Designing a minibinder against a CHAD domain protein

The target is a CHAD domain-containing protein from Halomonadaceae, or possibly one domain of it. Its site is mostly helical and rich in arginine and lysine, whose side chains carry positive charges on long hydrocarbon stems.

Target sequence: MTHQDYLHDLIAQAGERLTTPLDDKDVHELRLTCKRLRAAWQLQRVDLPRQVVKTREETPKTIAKSLEGSREMAVRHAMLGWVMPRVPSGLRPSLARLRATMAAQLDKQPIEADRQALLEAFQGESRQWDDEPLTRKRVRKGLKQTRSKVQRLARRSEKKRDPTLCHRWRKWVKYLTYQQDMSYTVEGKPGKAPRDRLKTLAKRLGRQHDLVNLNAWLKEAGKLDDATRLALGAELDRLAEEQLDKALRQGKKLGWL

The starting binder, 88 residues long: MLDESIKVDYSLEELLEIAQDLADSDFLKGLFKEIEEVTVGLKKYYPDDPEGKAIIAEFNANYGKDEREINARLADLLFDFFKEQAKK

Folding the sequences together gives this model.
């Protein structure tokens, strides 16, 4: 099996799912395929100009975005549920009302995906990889660069504690995870960073990101009185900082911090 | 206008690394403050460089906009500038 075979197999599996109507599992797997393809494009940066890579990864990026649906509201609804037992009981009635309002507003219809257009997009993605093959040399050099980048992002995230920077750290942790998965499947090489630790790290940073976004949304939505909004905002900040602390501990266990 | 009161204690090597990270990102909203920090660093180390001055002028023309395409262009300009200086 070559790296090209791996990528074509991912695209072929996506194509199979698109031959029948999509359920929630199919949408999840198609989006995951797109994330794996984007991670693979990052390895090409060792030899290709940055703008070429950015252009090439637009196809899987666009496909994944077309499959998001009402995900933003669904994430907020889920996060309110996660937050509720973790805040003082005096805030819980307000959270319950917000959550009920969101449940009423959730668009339960998935994105009406044009499956033929998506099939054609994945066929185009397959041709992009034919035009720019992923070589073993590019994978080896690219993995080294990705490992360096996640370590630098870890150190900067610890120093700055900036949520936007932490979110970039999470994206590159996920890219490393997918690149290591491919290298293991194709070459039998275990990743240097343990997979379970990378997944835990990405989960902590994902919760931090979602809490920060929820807090920002509450400030803009105007659905709470000022006293409740300020109290809840402080609890969301505390919870987000706790998730970042847990992510930084994973970074230390990885030897990056 | 570029806030020159921003304290930038990054080395040139660190500025290059940060500029590369910004240029490699998806250019989501929220990058404006980091772009400004790197631009202040550019002015600190290369106040008279004509290419540096042109980048600062472009940053000032787009001050506060924090838009994906503007951030992408500014990040690319900053990275290309520091990369060229590192070759010297």
């Amino acid at each position: 099996m070559t790296h090209q075979d791996y990528l074509h197999d991912l695209i072929a599996q996506a194509g199979e799912r698109l031959t029948t109507p999509l359920d929630d599992k199919d949408v999840h797997e198609l989006r995951l395929t797109c994330k794996r393809l984007r991670a693979a494009w990052q390895l090409q940066r060792v030899d290709l100009p940055r703008q070429v890579v950015k252009t090439r990864e637009e196809t899987p990026k666009t496909i994944a975005k077309s499959l998001e649906g009402s995900r933003e509201m669904a994430v907020r609804h889920a996060m309110l549920g996660w937050v509720m037992p973790r805040v003082p009981s005096g805030l819980r009635p307000s959270l319950a009302r917000l959550r009920a309002t969101m449940a009423a507003q959730l668009d339960k219809q998935p994105i009406e995906a044009d499956r033929q257009a998506l099939l054609e997009a994945f066929q185009g993605e397959s041709r992009q990889w034919d035009d720019e093959p992923l070589t073993r040399k590019r994978v080896r050099k690219g993995l080294k660069q990705t490992r360096s980048k996640v370590q630098r992002l870890a150190r900067r995230s610890e120093k700055k504690r900036d949520p936007t920077l932490c979110h970039r750290w999470r994206k590159w942790v996920k890219y490393l995870t997918y690149q290591q998965d491919m290298s293991y499947t194709v070459e039998g090489k275990p990743g240097k960073a343990p997979r379970d630790r990378l997944k835990t790290l990405a989960k902590r940073l994902g919760r931090q990101h979602d809490l920060v976004n929820l807090n920002a949304w509450l400030k803009e939505a105007g659905k709470l009185d000022d006293a409740t909004r300020l109290a809840l905002g402080a609890e969301l900040d505390r919870l987000a900082e706790e998730q970042l602390d847990k992510a930084l501990r994973q970074g230390k266990k990885l030897g990056w911090l | 206008m570029l806030d020159e009161s921003i304290k930038v204690d990054y080395s040139l090597e660190e500025l290059l690394e940060i500029a590369q990270d910004l240029a490699d990102s998806d250019f989501l909203k929220g990058l404006f403050k980091e772009i400004e920090e790197v631009t202040v660093g550019l002015k600190k180390y290369y106040p008279d460089d004509p290419e540096g001055k042109a980048i600062i002028a472009e940053f000032n023309a787009n001050y506060g906009k924090d838009e994906r395409e503007i951030n992408a262009r500014l990040a690319d300009l900053l990275f290309d500038f520091f990369k060229e200086q590192a070759k010297k």

The binder meets the target through its first, second and fourth helices and the loop after the first. Each mutant is made from the best design so far and compared with it. All structures and binding effects here are computed, and only experiments could confirm them.

What happens with E17R+L22I, both in the binder's first helix?

Result: Predicted affinity is far lower, and no reliable complex emerges. Binder E17 had rested against target R152, while L22 only grazed target R168. An arginine facing an arginine may be repelled, though the isoleucine could also contribute.

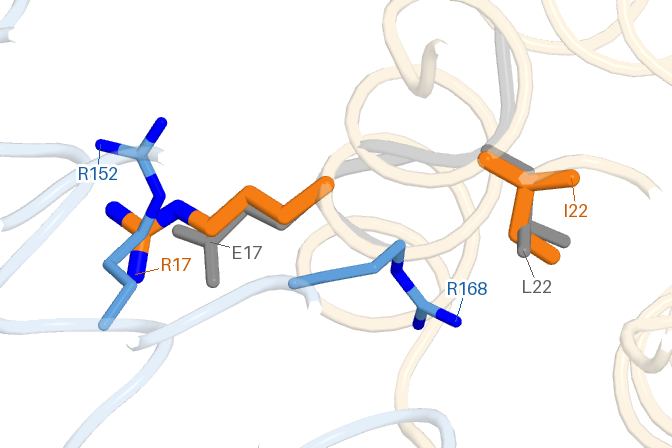
E17R+L22I is overlaid on the earlier pose near target R152 and R168, with old side chains gray, new ones orange and target residues blue. Dashes in these pictures mark polar contacts in a single prediction; the description keeps to bonds found in a majority of the models.

What if two aspartates in that helix become neutral, through D21S+D24N?

Result: Computed binding goes down sharply. Binder D21 had formed salt bridges with target K149, R156 and R168, and D24 with target R45 and K149. Serine and asparagine can hydrogen bond but offer no negative charge, which may be why the mutant cannot be placed with confidence.

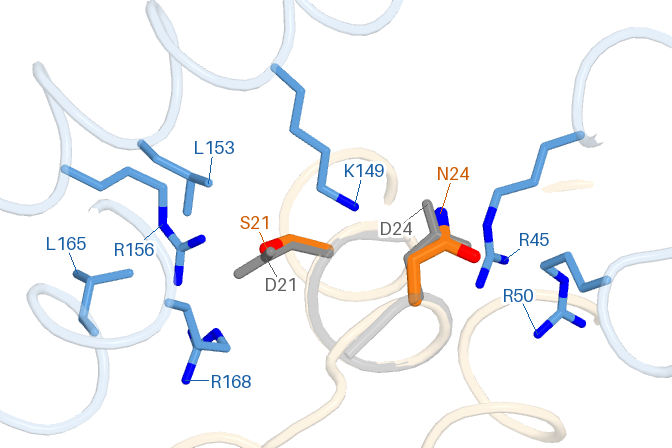
D21S+D24N is overlaid on the earlier pose among target R45, K149, R156 and R168.

How does A61E+F79Y, in the third and fourth helices, compare?

Result: This mutant has much lower predicted affinity. Binder position 61 makes no lasting target contact either way, and Y79 lies against target R50 as F79 did. Binder E34 is no longer near the like charge of target D162, which should if anything help. The contacts do not explain the drop.

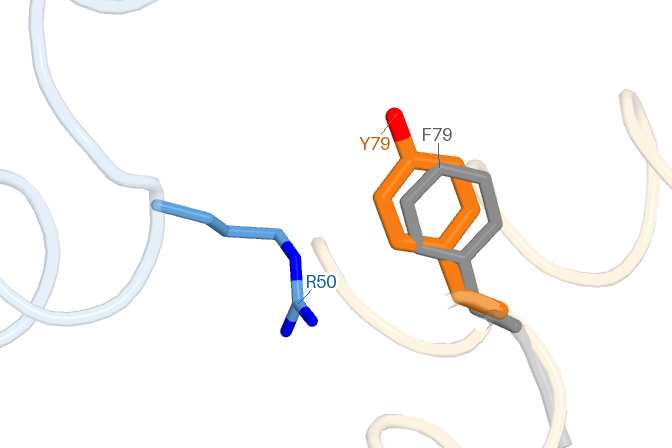
F79Y is shown beside target R50.

Suppose we pair a first-helix substitution with one in the second, as D24N+E37F?

Result: Computed binding goes far down, leaving the binder's position uncertain. Neither new side chain can replace the salt bridges from binder D24 to target R45 and K149, or from binder E37 to target K160. Either loss could be responsible.

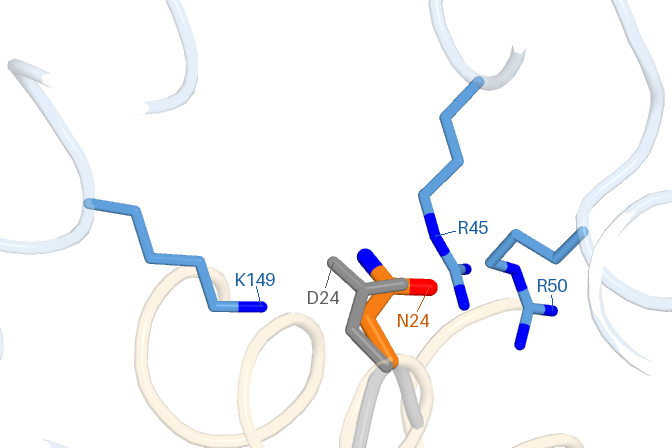
D24N is laid onto the earlier pose near target R45, R50 and K149.

What about L31R+E37A, in the loop and the second helix?

Result: Predicted affinity is again much lower, with no dependable bound structure. Binder L31 had brushed target T164 and R168, so arginine there may meet repulsion. Alanine at binder position 37 also gives up the bridge to target K160.

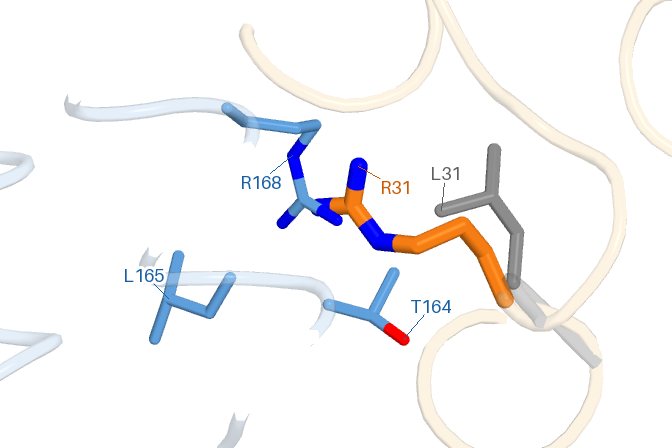
L31R is laid onto the earlier pose by target T164, L165 and R168.

How does the binder respond to Y10H+E17D, just before and within its first helix?

Result: Computed binding goes down a long way. Binder D17 stays against target R152 and even gains a salt bridge to it, but binder D21 and D24 lose theirs to target K149. H10 also lacks the light touch of Y10 on target K159 and K160. The losses may outweigh the new bridge.

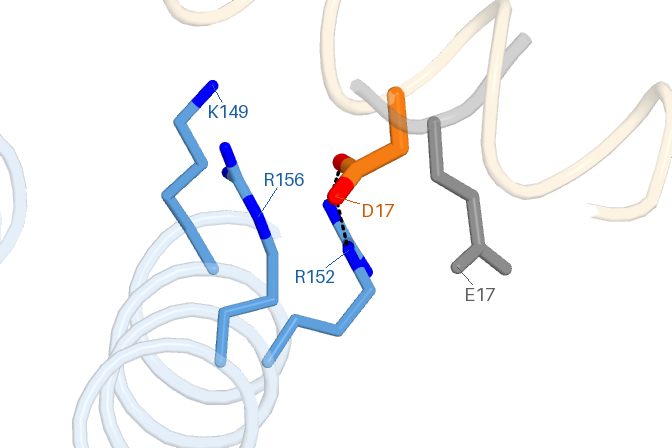
E17D is shown with target K149, R152 and R156.

What follows from changing first-helix neighbours with A23T+D24S?

Result: Predicted affinity is far lower, and the bound arrangement is unresolved. Binder A23 had sat against target R50, its backbone hydrogen bonded to target K54, and a branched threonine may crowd that spot. Serine meanwhile removes the charge that paired with target R45 and K149.

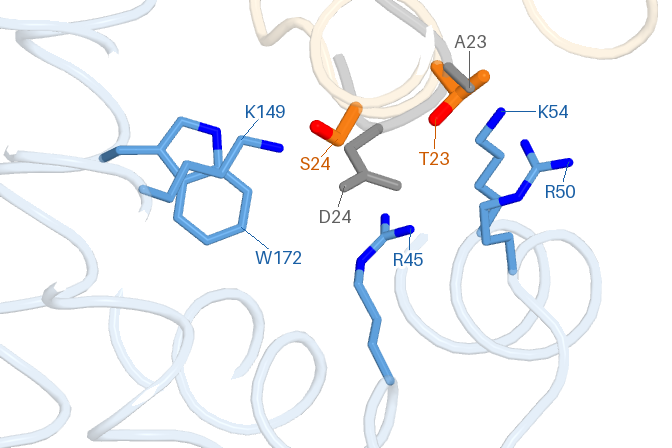
A23T+D24S is overlaid on the earlier pose near target R45, R50, K54 and K149.

And E17F+P50E, in the first and third helices?

Result: Predicted affinity is higher, and this mutant replaces the start as the best design so far. Where binder E17 lay against target R152, F17 spreads across target K149, R152, L153 and R156. An aromatic ring can cover both leucine and the stems of basic residues, a plausible source of the gain. Binder position 50 has no stable target contact, but an indirect effect cannot be excluded. Elsewhere, binder F27 trades target K54 for H167, and binder A23 leaves target R50.

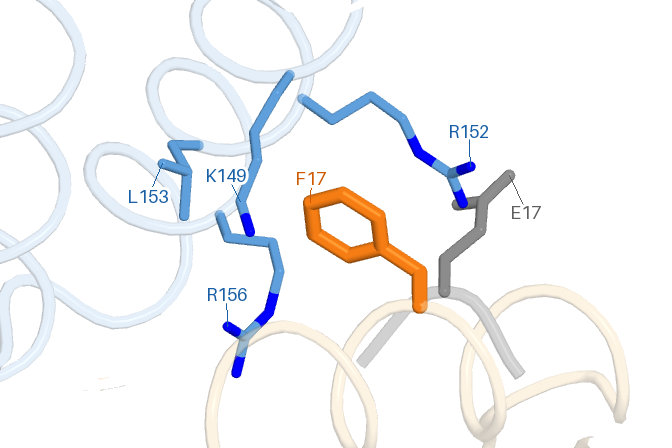
E17F is shown with target K149, R152, L153 and R156.

With F17 and E50 carried forward, what does I18F+E34Q do in the first and second helices?

Result: Computed binding goes down steeply, and no convincing complex forms. Binder I18 had leaned on target R156, while E34 bridged to target R156 and R168. Glutamine removes a like charge near target D162 but sacrifices those bridges, and the larger phenylalanine may not fit.

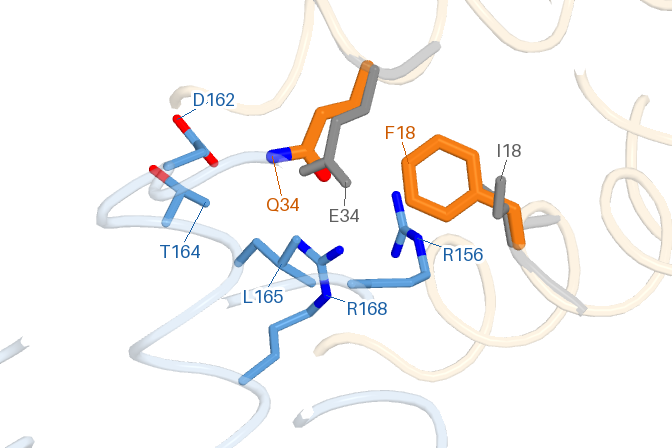
I18F+E34Q is overlaid on the earlier pose near target R156, D162 and R168.

Where does E37V+F79M, in the second and fourth helices, take us?

Result: Predicted affinity is lower. Valine loses the bridge to target K160. Methionine still lies against target R50, though perhaps less snugly than a flat ring, and binder F27 comes away from target H167.

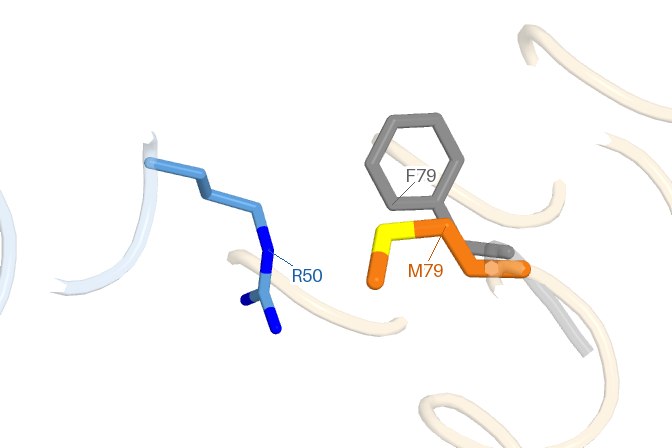
F79M is shown beside target R50.

What should we expect from D24N+G30K, in the first helix and the following loop?

Result: Computed binding goes far down, with no trustworthy placement. Binder D24 again forfeits its bridges to target R45 and K149. G30 had only skimmed target T164, but lysine there adds positive charge near a positive surface and may restrict the loop's shape.

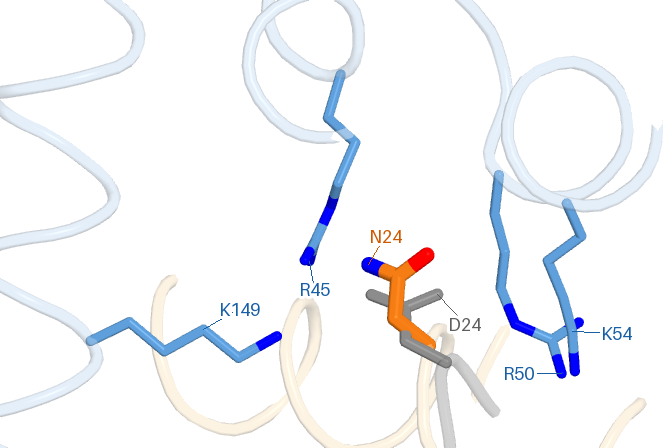
D24N is shown with target R45, R50, K54 and K149.

How does D26Q+D80E, in the loop and the fourth helix, fare?

Result: It has lower predicted affinity. Binder D26 had bridged to target R38, K61 and K171, whereas Q26 makes only a hydrogen bond to target R38. E80 preserves the bridge to target R50, so the loop substitution seems the likelier cause. Binder F17 also slips off target L153, and D21 stops packing against target R168.

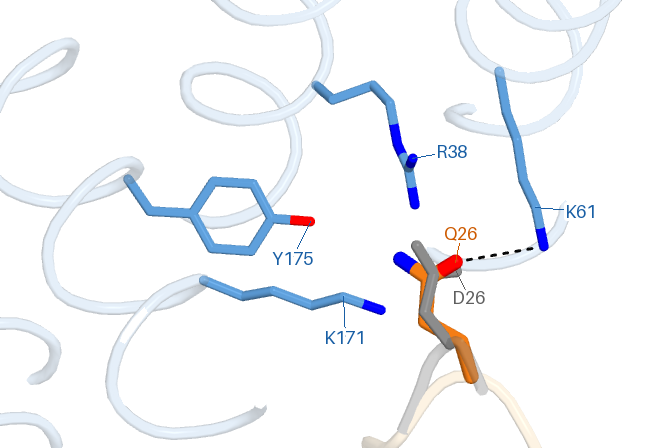
D26Q is shown with target R38, K61, K171 and Y175.

What comes of E13D+F79Y, in the first and fourth helices?

Result: Computed binding goes down greatly, and the binder docks differently. E13 had a salt bridge to target R152, but the shorter D13 holds no contact. Binder Y79 now lies against target R168 and hydrogen bonds to it, whereas F79 met target R50. Both mutants containing F79Y fare badly, although neither tests it alone.

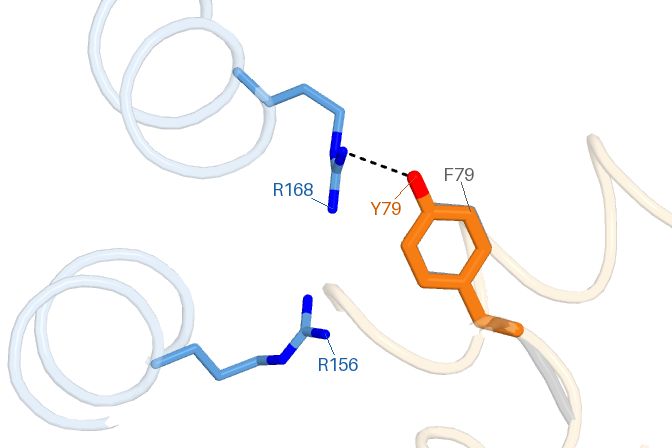
F79Y is shown near target R156 and R168, with the old binder laid onto the new pose.

What if the first helix receives F17I+L22Q?

Result: Predicted affinity is much lower, and the binder finds no reliable position. Isoleucine is hydrophobic but probably cannot match the ring's coverage of target K149, R152, L153 and R156. Binder L22 hardly met the target, so a polar glutamine might instead disturb the binder's own packing.

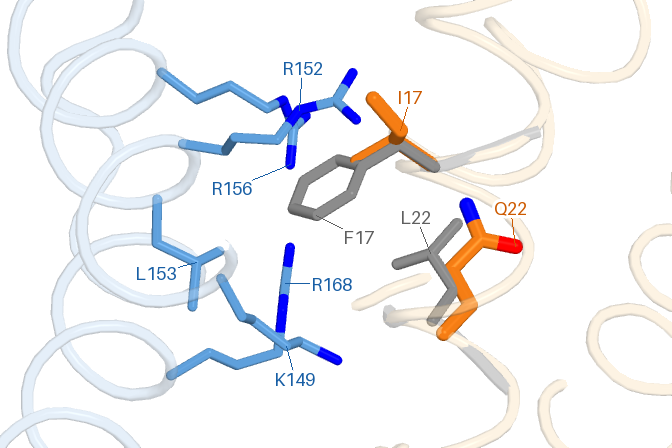
F17I+L22Q is overlaid on the earlier pose near target K149, R152, L153, R156 and R168.

How about F17Q+F27T, in the first helix and the loop?

Result: Computed binding goes down heavily. Binder Q17 touches and hydrogen bonds to target R152 but abandons the rest of the ring's patch. F27 had nestled against target T164, H167, R168 and K171, while T27 has no persistent contact. A hydrogen bond apparently cannot repay so much lost packing.

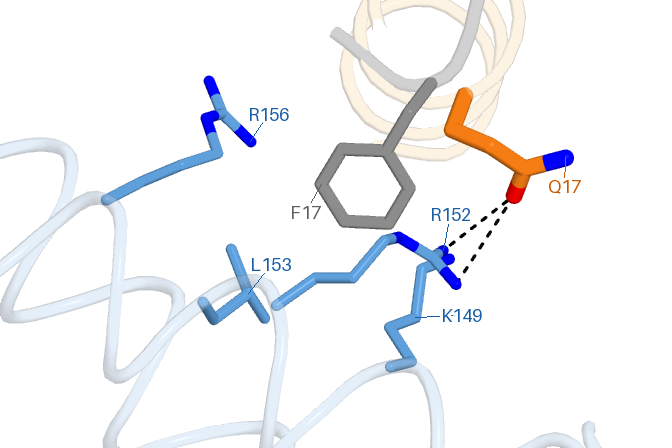
F17Q is shown with target K149, R152, L153 and R156.

What is the effect of I18S+E37D, in the first and second helices?

Result: Predicted affinity is far lower, and the complex is uncertain. Serine lacks the hydrophobic bulk that binder I18 set against target R156. Aspartate keeps the charge of E37 but may fall short of target K160.

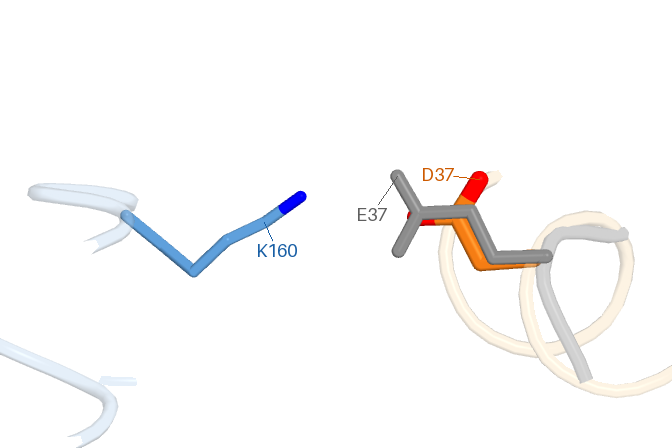
E37D is laid onto the earlier pose beside target K160.

What does L31V+K33S do in the loop and the second helix?

Result: Computed binding goes up, making this the best design so far. Binder V31 grazes target T164 and R168 just as leucine did, and position 33 has no steady contact before or after. Binder D21 even loses its bridge to target R156, so the contacts do not explain the gain. Removing a lysine may ease repulsion from the positive site, but neither substitution is tested alone.

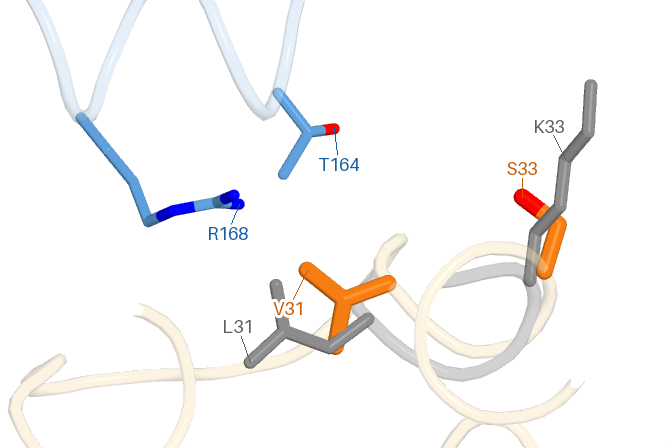
L31V+K33S is shown with target T164 and R168.

The best design overall carries E17F+L31V+K33S+P50E. Its predicted affinity is far higher than that of the start, and its interface is modelled with confidence.

Final sequence: MLDESIKVDYSLEELLFIAQDLADSDFLKGVFSEIEEVTVGLKKYYPDDEEGKAIIAEFNANYGKDEREINARLADLLFDFFKEQAKK

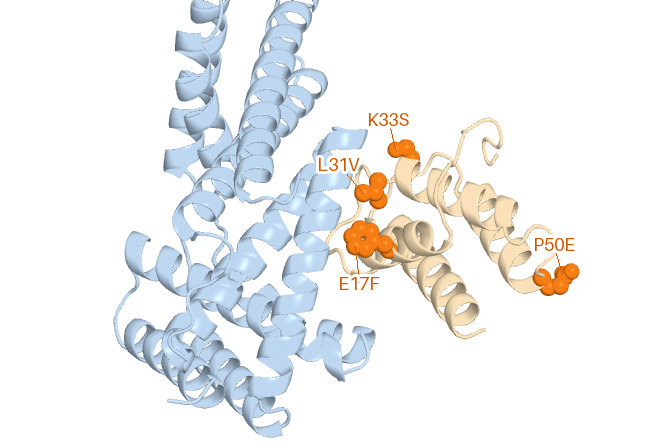
The final complex shows the target in pale blue and the binder in pale orange, with side chains that differ from the start as orange spheres.

So what does this target want from a binder? The predictions favor a broad acidic face. In the binder's first helix, E13 pairs with target R152, D21 with target K149 and R168, and D24 with target R45. In the loop, D26 reaches target R38, K61 and K171. In the second helix, E34 meets target R156 and R168, and E37 meets target K160. In the fourth, D76 and D80 share target R50.

Among those charges, the predictions favor hydrophobic packing: an aromatic ring at binder position 17 over target L153 and the surrounding basic stems, isoleucine at 18 against target R156, and phenylalanine at 79 against target R50. They also favor keeping the small binder A23, whose backbone bonds to target K54, and possibly binder F27. They disfavor neutralizing or shortening the bridging acids, adding positive charge near the site, and exchanging packing side chains for polar ones. Because substitutions always come in pairs here, that overall pattern is firmer than the verdict on any single position.